# Side-chain recognition between a minibinder and an exonuclease domain

The target is an exonuclease domain-containing protein.

Target sequence: MKTVYLDTETTGISDDDEIVEITIIDDDGKPIVNTLVKPVYHSNWPGAERVHGISPIDVRHAPTQSQISDKIRDAVKDTRVVIYNSPFDSKFLPELEDAAEIKCAMRAFAEFNKSRWKSLTNATKIIGYEWEGAHRALADTLALRAVWKHIQ

Starting binder sequence: QVIRTEDGKIVFYAVSKEPVYDYHNLIDIIDEMMDELEEEHPEELKGKKYEIEVYLEEVEEGGGEVTVARLRVKVE

Here is the predicted structure of the unmutated complex.
Amino acid sequence: MKTVYLDTETTGISDDDEIVEITIIDDDGKPIVNTLVKPVYHSNWPGAERVHGISPIDVRHAPTQSQISDKIRDAVKDTRVVIYNSPFDSKFLPELEDAAEIKCAMRAFAEFNKSRWKSLTNATKIIGYEWEGAHRALADTLALRAVWKHIQ
Amino acid sequence: QVIRTEDGKIVFYAVSKEPVYDYHNLIDIIDEMMDELEEEHPEELKGKKYEIEVYLEEVEEGGGEVTVARLRVKVE
């Protein structure tokens, strides 16, 4: 069974928020999907933009989620999908129904570390991982992969 | 602030100093707040099971509204 790693950036934390970026990488760390996404129901997200740096202008020519849904499904079909806090991202990704299994790395790391759950930022500090680039979906997904491989 | 309950269970209350903007920053904020509480109250929290309740609250700050995280931490 192949393993893939997935992370998103969103307009916010609410159930009615939308993704603005998605990255899926394979077990070797190579991108399978790495794209900005244009939200349908949100014209701006100043709070979230402050964190991830993705503006409405950045996504103005990006595909919508529905336009890339088949690519997402193909990337996760029959795989083990690893997500740092899977219940959150799963709310935005009905495409995950095609995965063979979904693993929450946050839970797995807490078990490995014999502690309460830790943020991805804290988990990477604990294992000594140096981040590559800004806190965008690709950088977060690479960090997620590093944490998962460390605890295997 | 730390508040003890009348039923003998220890409850901690905290409010984030930083605004909440997205999920990643919320999780970082909660994680940092819990690390601080564990350092300040090791006998009550370190190695114990506890429940973290998270509430998002809009507050006025600097001429606008921002969202902060309010935690209620109940030690079992």

All structures and binding outcomes here are computed predictions, and none comes from an experiment.

## Variant 1

Met34→Asp and Glu38→Trp alter the binder's first helix, where Met34 rests against the target's Arg116 and Glu38 forms a salt bridge with it. The pair is predicted to be very harmful, so the starting design remains the current lead. No reliable bound structure emerges. Losing both packing and charge pairing at that arginine may be responsible.

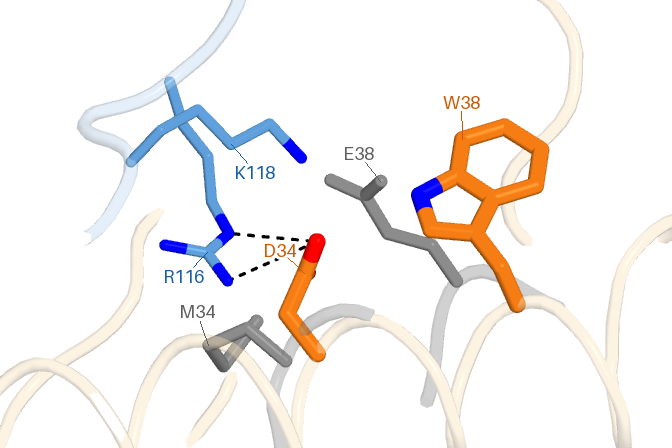
Met34→Asp and Glu38→Trp near target Arg116 and Lys118, with old side chains gray, new ones orange and target residues blue. The close-ups each come from a single predicted structure, whose polar contacts are dashed; the text counts only contacts that most of the models share.

## Variant 2

The binder receives His24→Arg, Ile30→Val and Tyr50→Phe. His24 only grazes the target's Asp7, Thr8, Glu9 and Asp140, Ile30 lies against target Trp117, and Tyr50 brushes target Arg116.

This variant is expected to be a stronger binder and becomes the current lead. Arg24 forms a salt bridge with the target's Asp140 and touches its Val51 and His135. Val30 keeps the tryptophan contact, and Phe50 settles against the arginine. A long, positive side chain plausibly suits the acidic patch, though the credit cannot be divided among the substitutions.

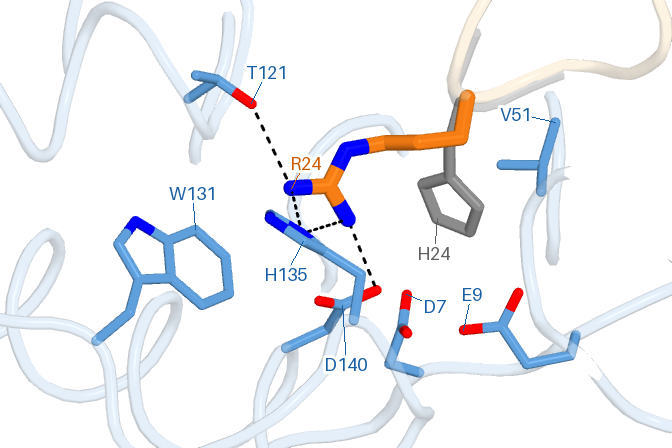
His24→Arg with target Glu9, Val51, His135 and Asp140.

## Variant 3

Asp28→Thr and Asp31→Trp replace two binder carboxylates. Asp28 hydrogen-bonds to the target's Ser119 and Thr121, while Asp31 pairs with its Arg116 and hydrogen-bonds to its Ser119 and Asn122.

A far weaker binder is expected, and the current lead stands. The complex cannot be modelled with confidence. Tryptophan probably fits poorly where a small carboxylate accepts closely spaced hydrogen bonds, and the shorter reach of threonine may contribute.

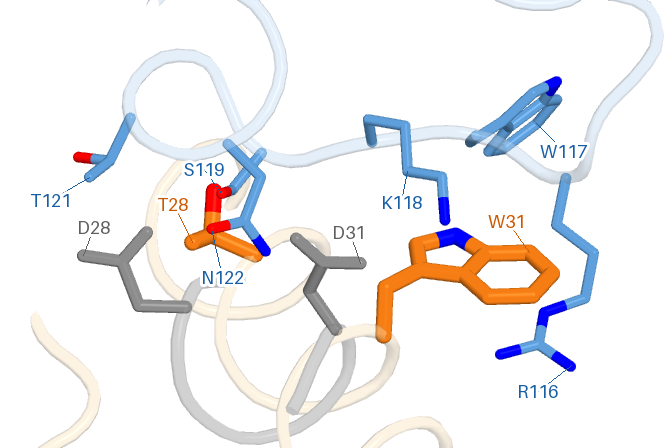
Asp31→Trp and Asp28→Thr with target Arg116, Ser119, Thr121 and Asn122.

## Variant 4

The substitutions are Asp22→Thr, Tyr23→Asn, Ile27→Leu and Glu65→Ile. Asp22 touches the target's Ala48 and Val51, near the like charge of its Glu9. Tyr23 contacts target Ile13, Asn85 and Phe88, Ile27 meets target Trp117 and Ser119, and Glu65 has no lasting partner.

Together they are predicted to be harmless but no improvement, and none is kept. Asn23 preserves a hydrogen bond to target Asn85, and Leu27 additionally reaches target Tyr84, Asn85 and Met106. Losses elsewhere, including the salt bridge from binder Asp35 to target Lys118, may offset this.

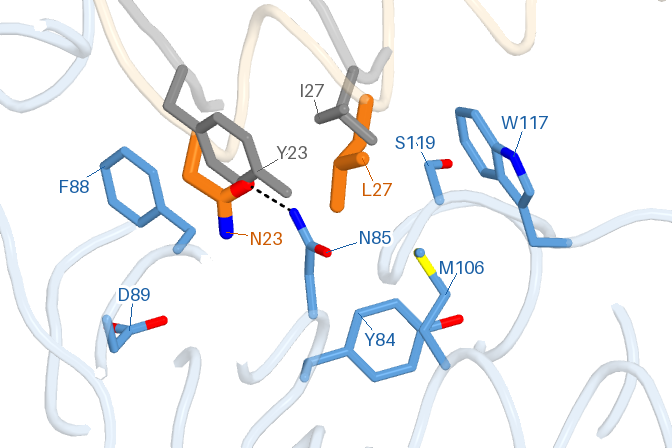
Ile27→Leu and Tyr23→Asn with target Tyr84, Asn85, Phe88, Met106 and Trp117.

## Variant 5

Asp22→Ile changes the binder loop residue near target Glu9. Asp35→Thr changes a helix residue that forms salt bridges with the target's Arg116 and Lys118 and a hydrogen bond with its Asn122.

The pair is predicted to be helpful and enters the current lead. Ile22 nestles against target Gly12, Ala48 and Val51, while Thr35 hydrogen-bonds to target Arg116. Replacing a repelled charge with a hydrocarbon on a nonpolar patch is a likely benefit, and the Asp35 salt bridges appear dispensable.

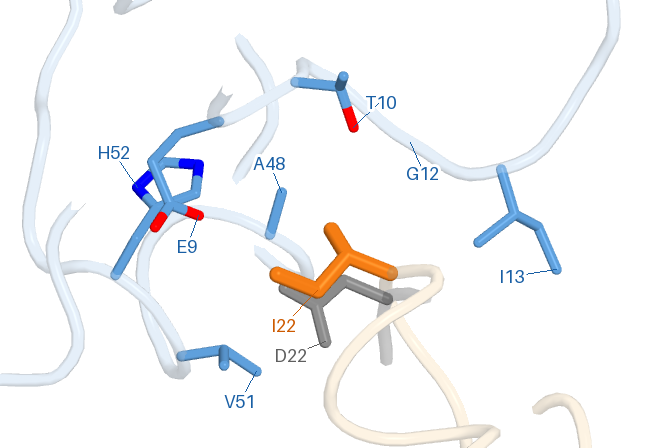
Asp22→Ile with target Glu9, Gly12, Ala48 and Val51.

## Variant 6

Asp31→Gly and Glu38→Tyr replace the binder's salt-bridge partners for target Arg116, with Asp31 also bonding to target Ser119 and Asn122. The predicted effect is severely harmful, and both are discarded. No dependable binding arrangement is found. Neither replacement can pair with the arginine's charge, and glycine may also loosen the helix.

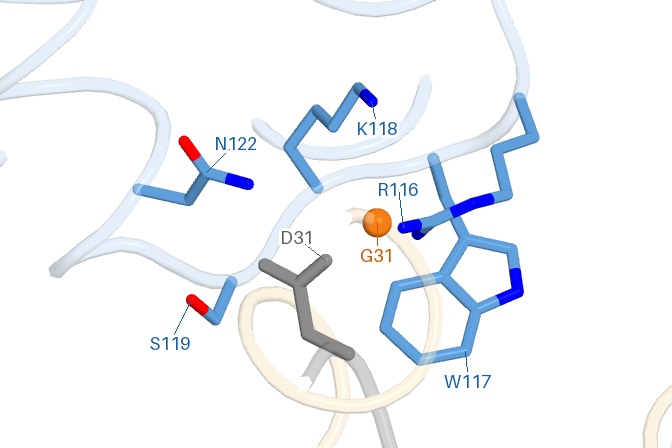
Asp31→Gly, laid onto the earlier design's pose, with target Arg116, Ser119 and Asn122.

## Variant 7

Tyr23→Met, Arg24→Tyr, Ile27→Trp and Asp31→Leu run along the binder helix. Tyr23 contacts the target's Asn85 and Phe88, and Arg24 now pairs with its Glu9 as well as its Asp140. Ile27 lies on target Trp117 and Ser119, and Asp31 holds its polar network around target Ser119.

This variant is expected to be a much weaker binder and is dropped. Its placement on the target is uncertain. Several polar interactions are removed at once, so no single substitution can be blamed.

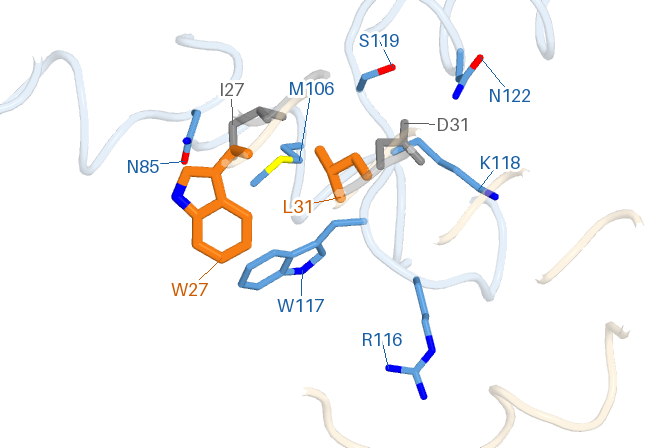
Asp31→Leu and Ile27→Trp with target Met106, Arg116, Trp117, Ser119 and Asn122.

## Variant 8

Here the binder carries Ile22→Thr, Tyr23→Asn and Leu71→Ile. Ile22 touches target Gly12, Ala48 and Val51, Tyr23 meets target Asn85 and Phe88, and Leu71 makes no persistent target contact.

Predicted binding is essentially unchanged, and so is the current lead. Thr22 retains target Ala48 and Val51, and Asn23 retains the hydrogen bond to target Asn85 and contact with Phe88. Neither the fully nonpolar isoleucine nor the aromatic ring seems indispensable.

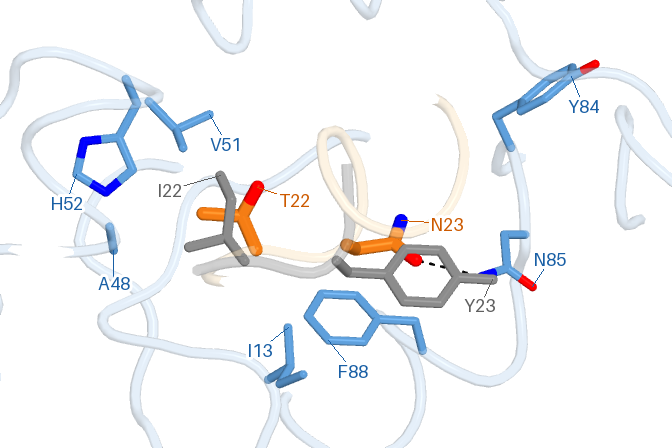
Ile22→Thr and Tyr23→Asn with target Ala48, Val51, Asn85 and Phe88.

## Variant 9

Thr5→Ile and Lys74→Val, at binder strand positions without steady target contacts, accompany Tyr23→Asn and Ile27→Leu. Tyr23 borders the target's Asn85 and Phe88, and Ile27 its Trp117 and Ser119.

The combination is predicted to be helpful, and all four substitutions pass into the current lead. Asn23 keeps both neighbors, while Leu27 extends to target Tyr84, Asn85 and Met106. Binder Val20 gains contact with target Ile13, and binder Tyr21 hydrogen-bonds to that residue's backbone and to target Arg50. A closer fit may explain the gain, but the same Asn23 and Leu27 brought no net benefit in variant 4, so their context appears to matter.

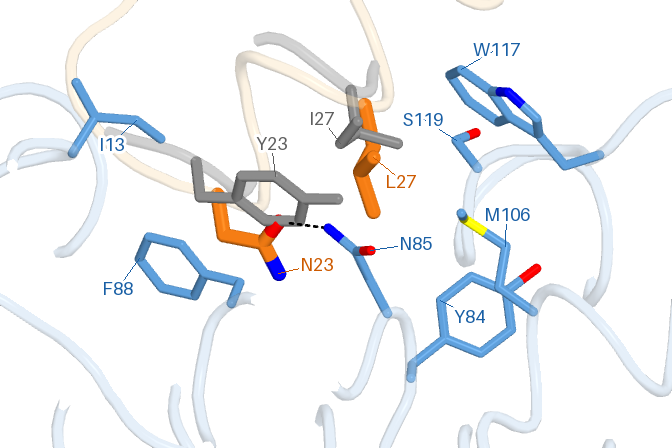
Ile27→Leu and Tyr23→Asn with target Ile13, Tyr84, Asn85, Phe88 and Met106.

## Variant 10

Met34→Phe replaces a binder residue lying against target Arg116, and Val54→Asn a strand residue with no steady target partner. A weaker binder is expected, and neither is retained. Phe34 still meets the arginine, but binder Glu38 and Phe50 no longer pack against it, and Asn54 merely skims target Trp117. The rigid ring may crowd its neighbors, or asparagine may unsettle the strand.

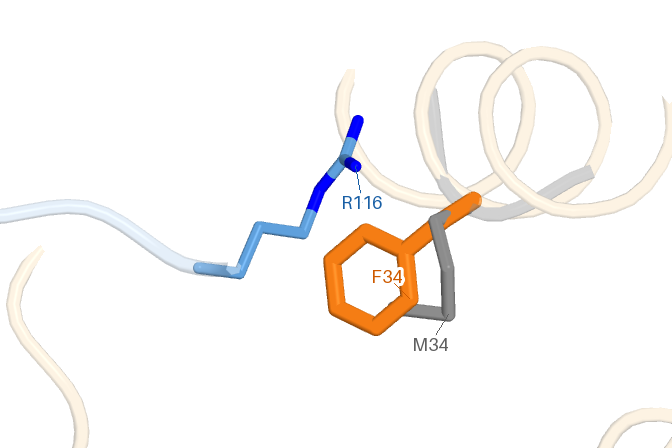
Met34→Phe beside target Arg116.

## Variant 11

Arg24→Tyr and Asp28→His alter neighboring turns of the binder helix. Arg24 engages the target's Glu9, Asp140 and His135, and Asp28 its Ser119 and Thr121.

The changes are predicted to be harmful and are not adopted. Tyr24 hydrogen-bonds to target Thr121, and His28 keeps a hydrogen bond to target Ser119. These probably cannot make up for the lost arginine salt bridges.

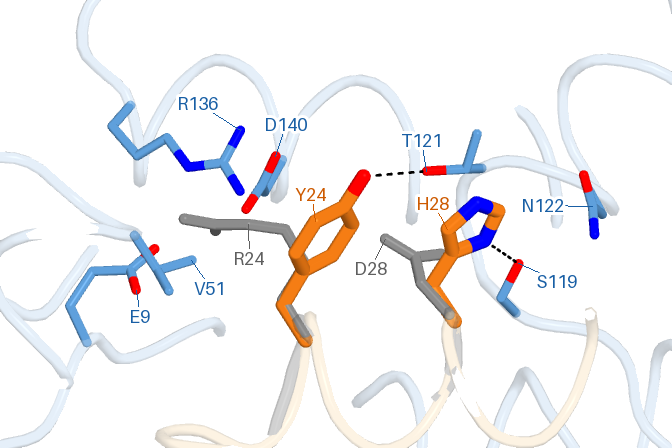
Arg24→Tyr and Asp28→His with target Glu9, Ser119, Thr121 and Asp140.

## Variant 12

The substitutions are Lys9→Arg, Glu32→Asp and Ile52→Met. Of these binder residues, only Ile52 consistently touches the target, at Arg116. The set is predicted to be harmless, without displacing the current lead. Met52 also reaches target Trp117 and Asp32 grazes target Asn122, while binder Val20 loses target Ile13. These small shifts may cancel out.

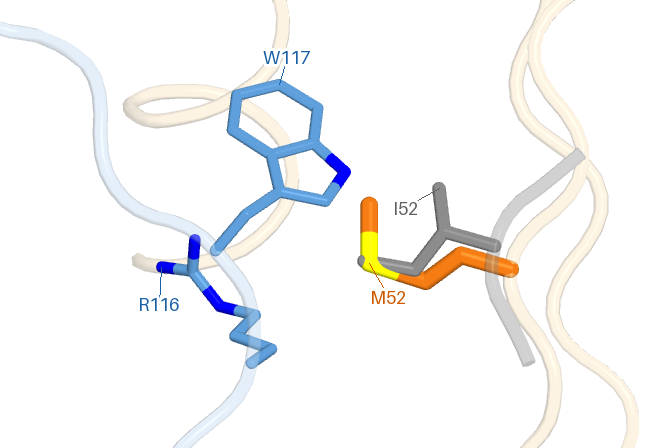
Ile52→Met with target Arg116 and Trp117.

## Variant 13

Gly64→Glu and Glu65→Ile fall in a binder strand, at positions with no sustained target contact. Binding is expected to stay about the same, and the current lead is kept. The new side chains also lack target partners, which probably explains their neutrality.

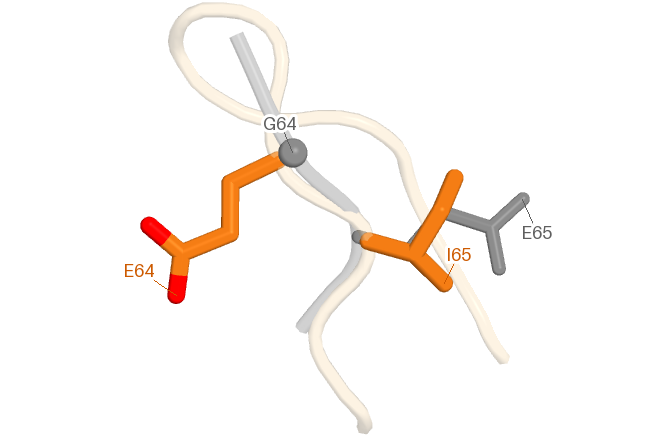
Gly64→Glu and Glu65→Ile, with no target residue close enough to be drawn.

## Variant 14

The binder takes Arg24→Val, Leu26→Gln and Val54→Arg. Arg24 pairs with target Glu9 and Asp140, Leu26 leans on target Ile13, and Val54 has no regular target contact.

The result is predicted to be very harmful and is set aside. No convincing complex is obtained. Valine cannot form the salt bridges, glutamine is a polar match for a nonpolar partner, and Arg54 might disturb the binder's fold. Any of these could contribute.

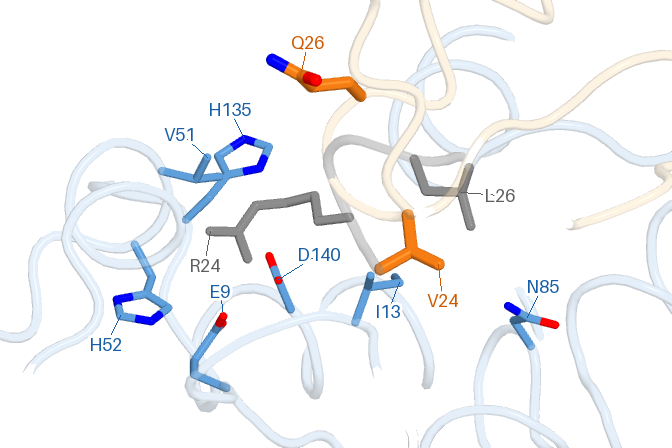
Arg24→Val and Leu26→Gln, laid onto the earlier design's pose, with target Glu9, Ile13, His135 and Asp140.

## Variant 15

Ile22→Ala, Arg24→Lys and Leu56→Val each shrink a binder side chain. Ile22 now covers the target's Ala48, Val51 and His52, Arg24 bridges its Glu9 and Asp140, and Leu56 touches its Ile13.

This variant is expected to be a weaker binder, leaving the current lead in place. Ala22 reaches only target Val51, while Val56 keeps its partner. Lys24 hydrogen-bonds to target Thr121 and His135 but forms no salt bridge. Positive charge alone seems insufficient without arginine's reach and broad tip, although reduced packing may also matter.

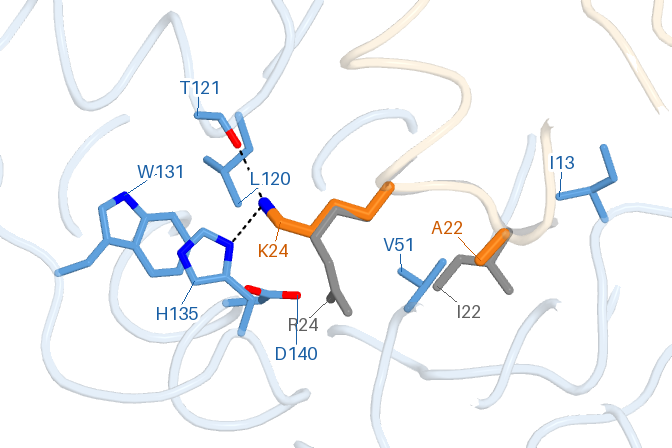
Arg24→Lys and Ile22→Ala with target Val51, Thr121, His135 and Asp140.

## Variant 16

Asn23→Gly, Leu26→Ile and Leu27→Phe cluster early in the binder helix. Asn23 meets target Asn85 and Phe88, Leu26 meets target Ile13, and Leu27 spans target Tyr84, Asn85, Met106, Trp117 and Ser119.

A much weaker binder is expected, and the variant is not kept. Gly23 scarcely reaches the target, Ile26 loses its partner, and Phe27 retains only target Trp117. Binder Tyr21 also loses its backbone bond to target Ile13. Although Arg24 gains a salt bridge to target Asp7, the helix seems to sit less snugly.

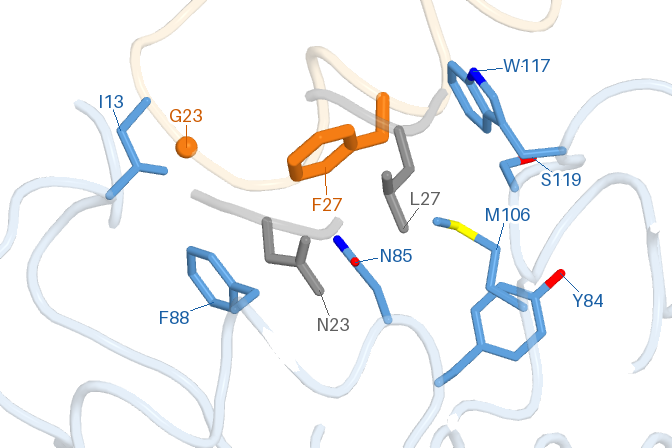
Leu27→Phe and Asn23→Gly with target Tyr84, Asn85, Phe88, Met106 and Trp117.

## Variant 17

The substitutions are Ile22→Trp, Val30→Ala and Met34→Leu. In the binder, Ile22 rests on target Ala48, Val51 and His52, Val30 on target Trp117, and Met34 on target Arg116.

They are predicted to be strongly harmful and are left out. Trp22 contacts target Glu9, Thr10, Val51 and His52, while Ala30 and Leu34 keep their positions' partners. However, binder Val20 and Tyr21 let go of target Ile13, and Tyr21 loses its hydrogen bond to target Arg50. The bulky indole may pry this loop out of place.

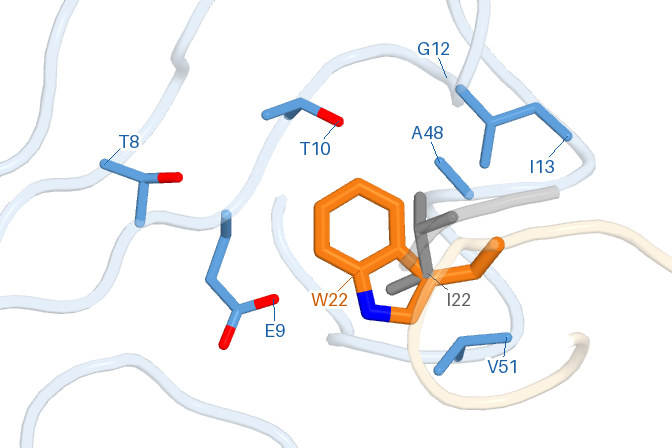
Ile22→Trp with target Glu9, Thr10, Ile13, Ala48 and Val51.

## What the predictions favor

The best design is variant 9, which also carries the substitutions of variants 2 and 5. It is expected to be a far stronger binder than the starting design, and its interface is modelled with confidence.

Final binder sequence: QVIRIEDGKIVFYAVSKEPVYINRNLLDIVDEMMTELEEEHPEELKGKKFEIEVYLEEVEEGGGEVTVARLRVVVE

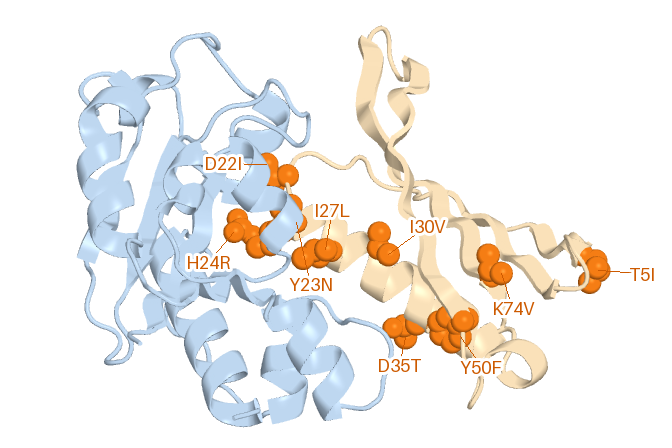
The whole final complex, with the target pale blue, the binder pale orange and side chains that differ from the start as orange spheres.

The predictions favor a helix held by charged residues at both ends of its contact face, though these preferences are inferred from grouped substitutions. Binder position 24 calls for arginine, facing the target's Glu9 and Asp140. Position 31 calls for aspartate, bonding to target Arg116, Ser119 and Asn122, supported by Asp28 and Glu38. Every variant that replaces Arg24 or one of these acidic residues is predicted to bind more weakly.

Around them, moderate size is favored. Binder position 22 suits isoleucine and tolerates threonine against target Ala48 and Val51. Asparagine or tyrosine at 23 can hydrogen-bond to target Asn85. Leucine at 26 covers target Ile13, leucine at 27 fits between target Tyr84, Met106 and Trp117, and binder Met34 and Phe50 flank target Arg116.

The predictions argue against bulky aromatics at binder positions 22, 27, 31 and 34, glycine at 23 or 31, a negative charge beside target Glu9, and changes that pull the binder's Val20–Tyr21 loop away from target Ile13.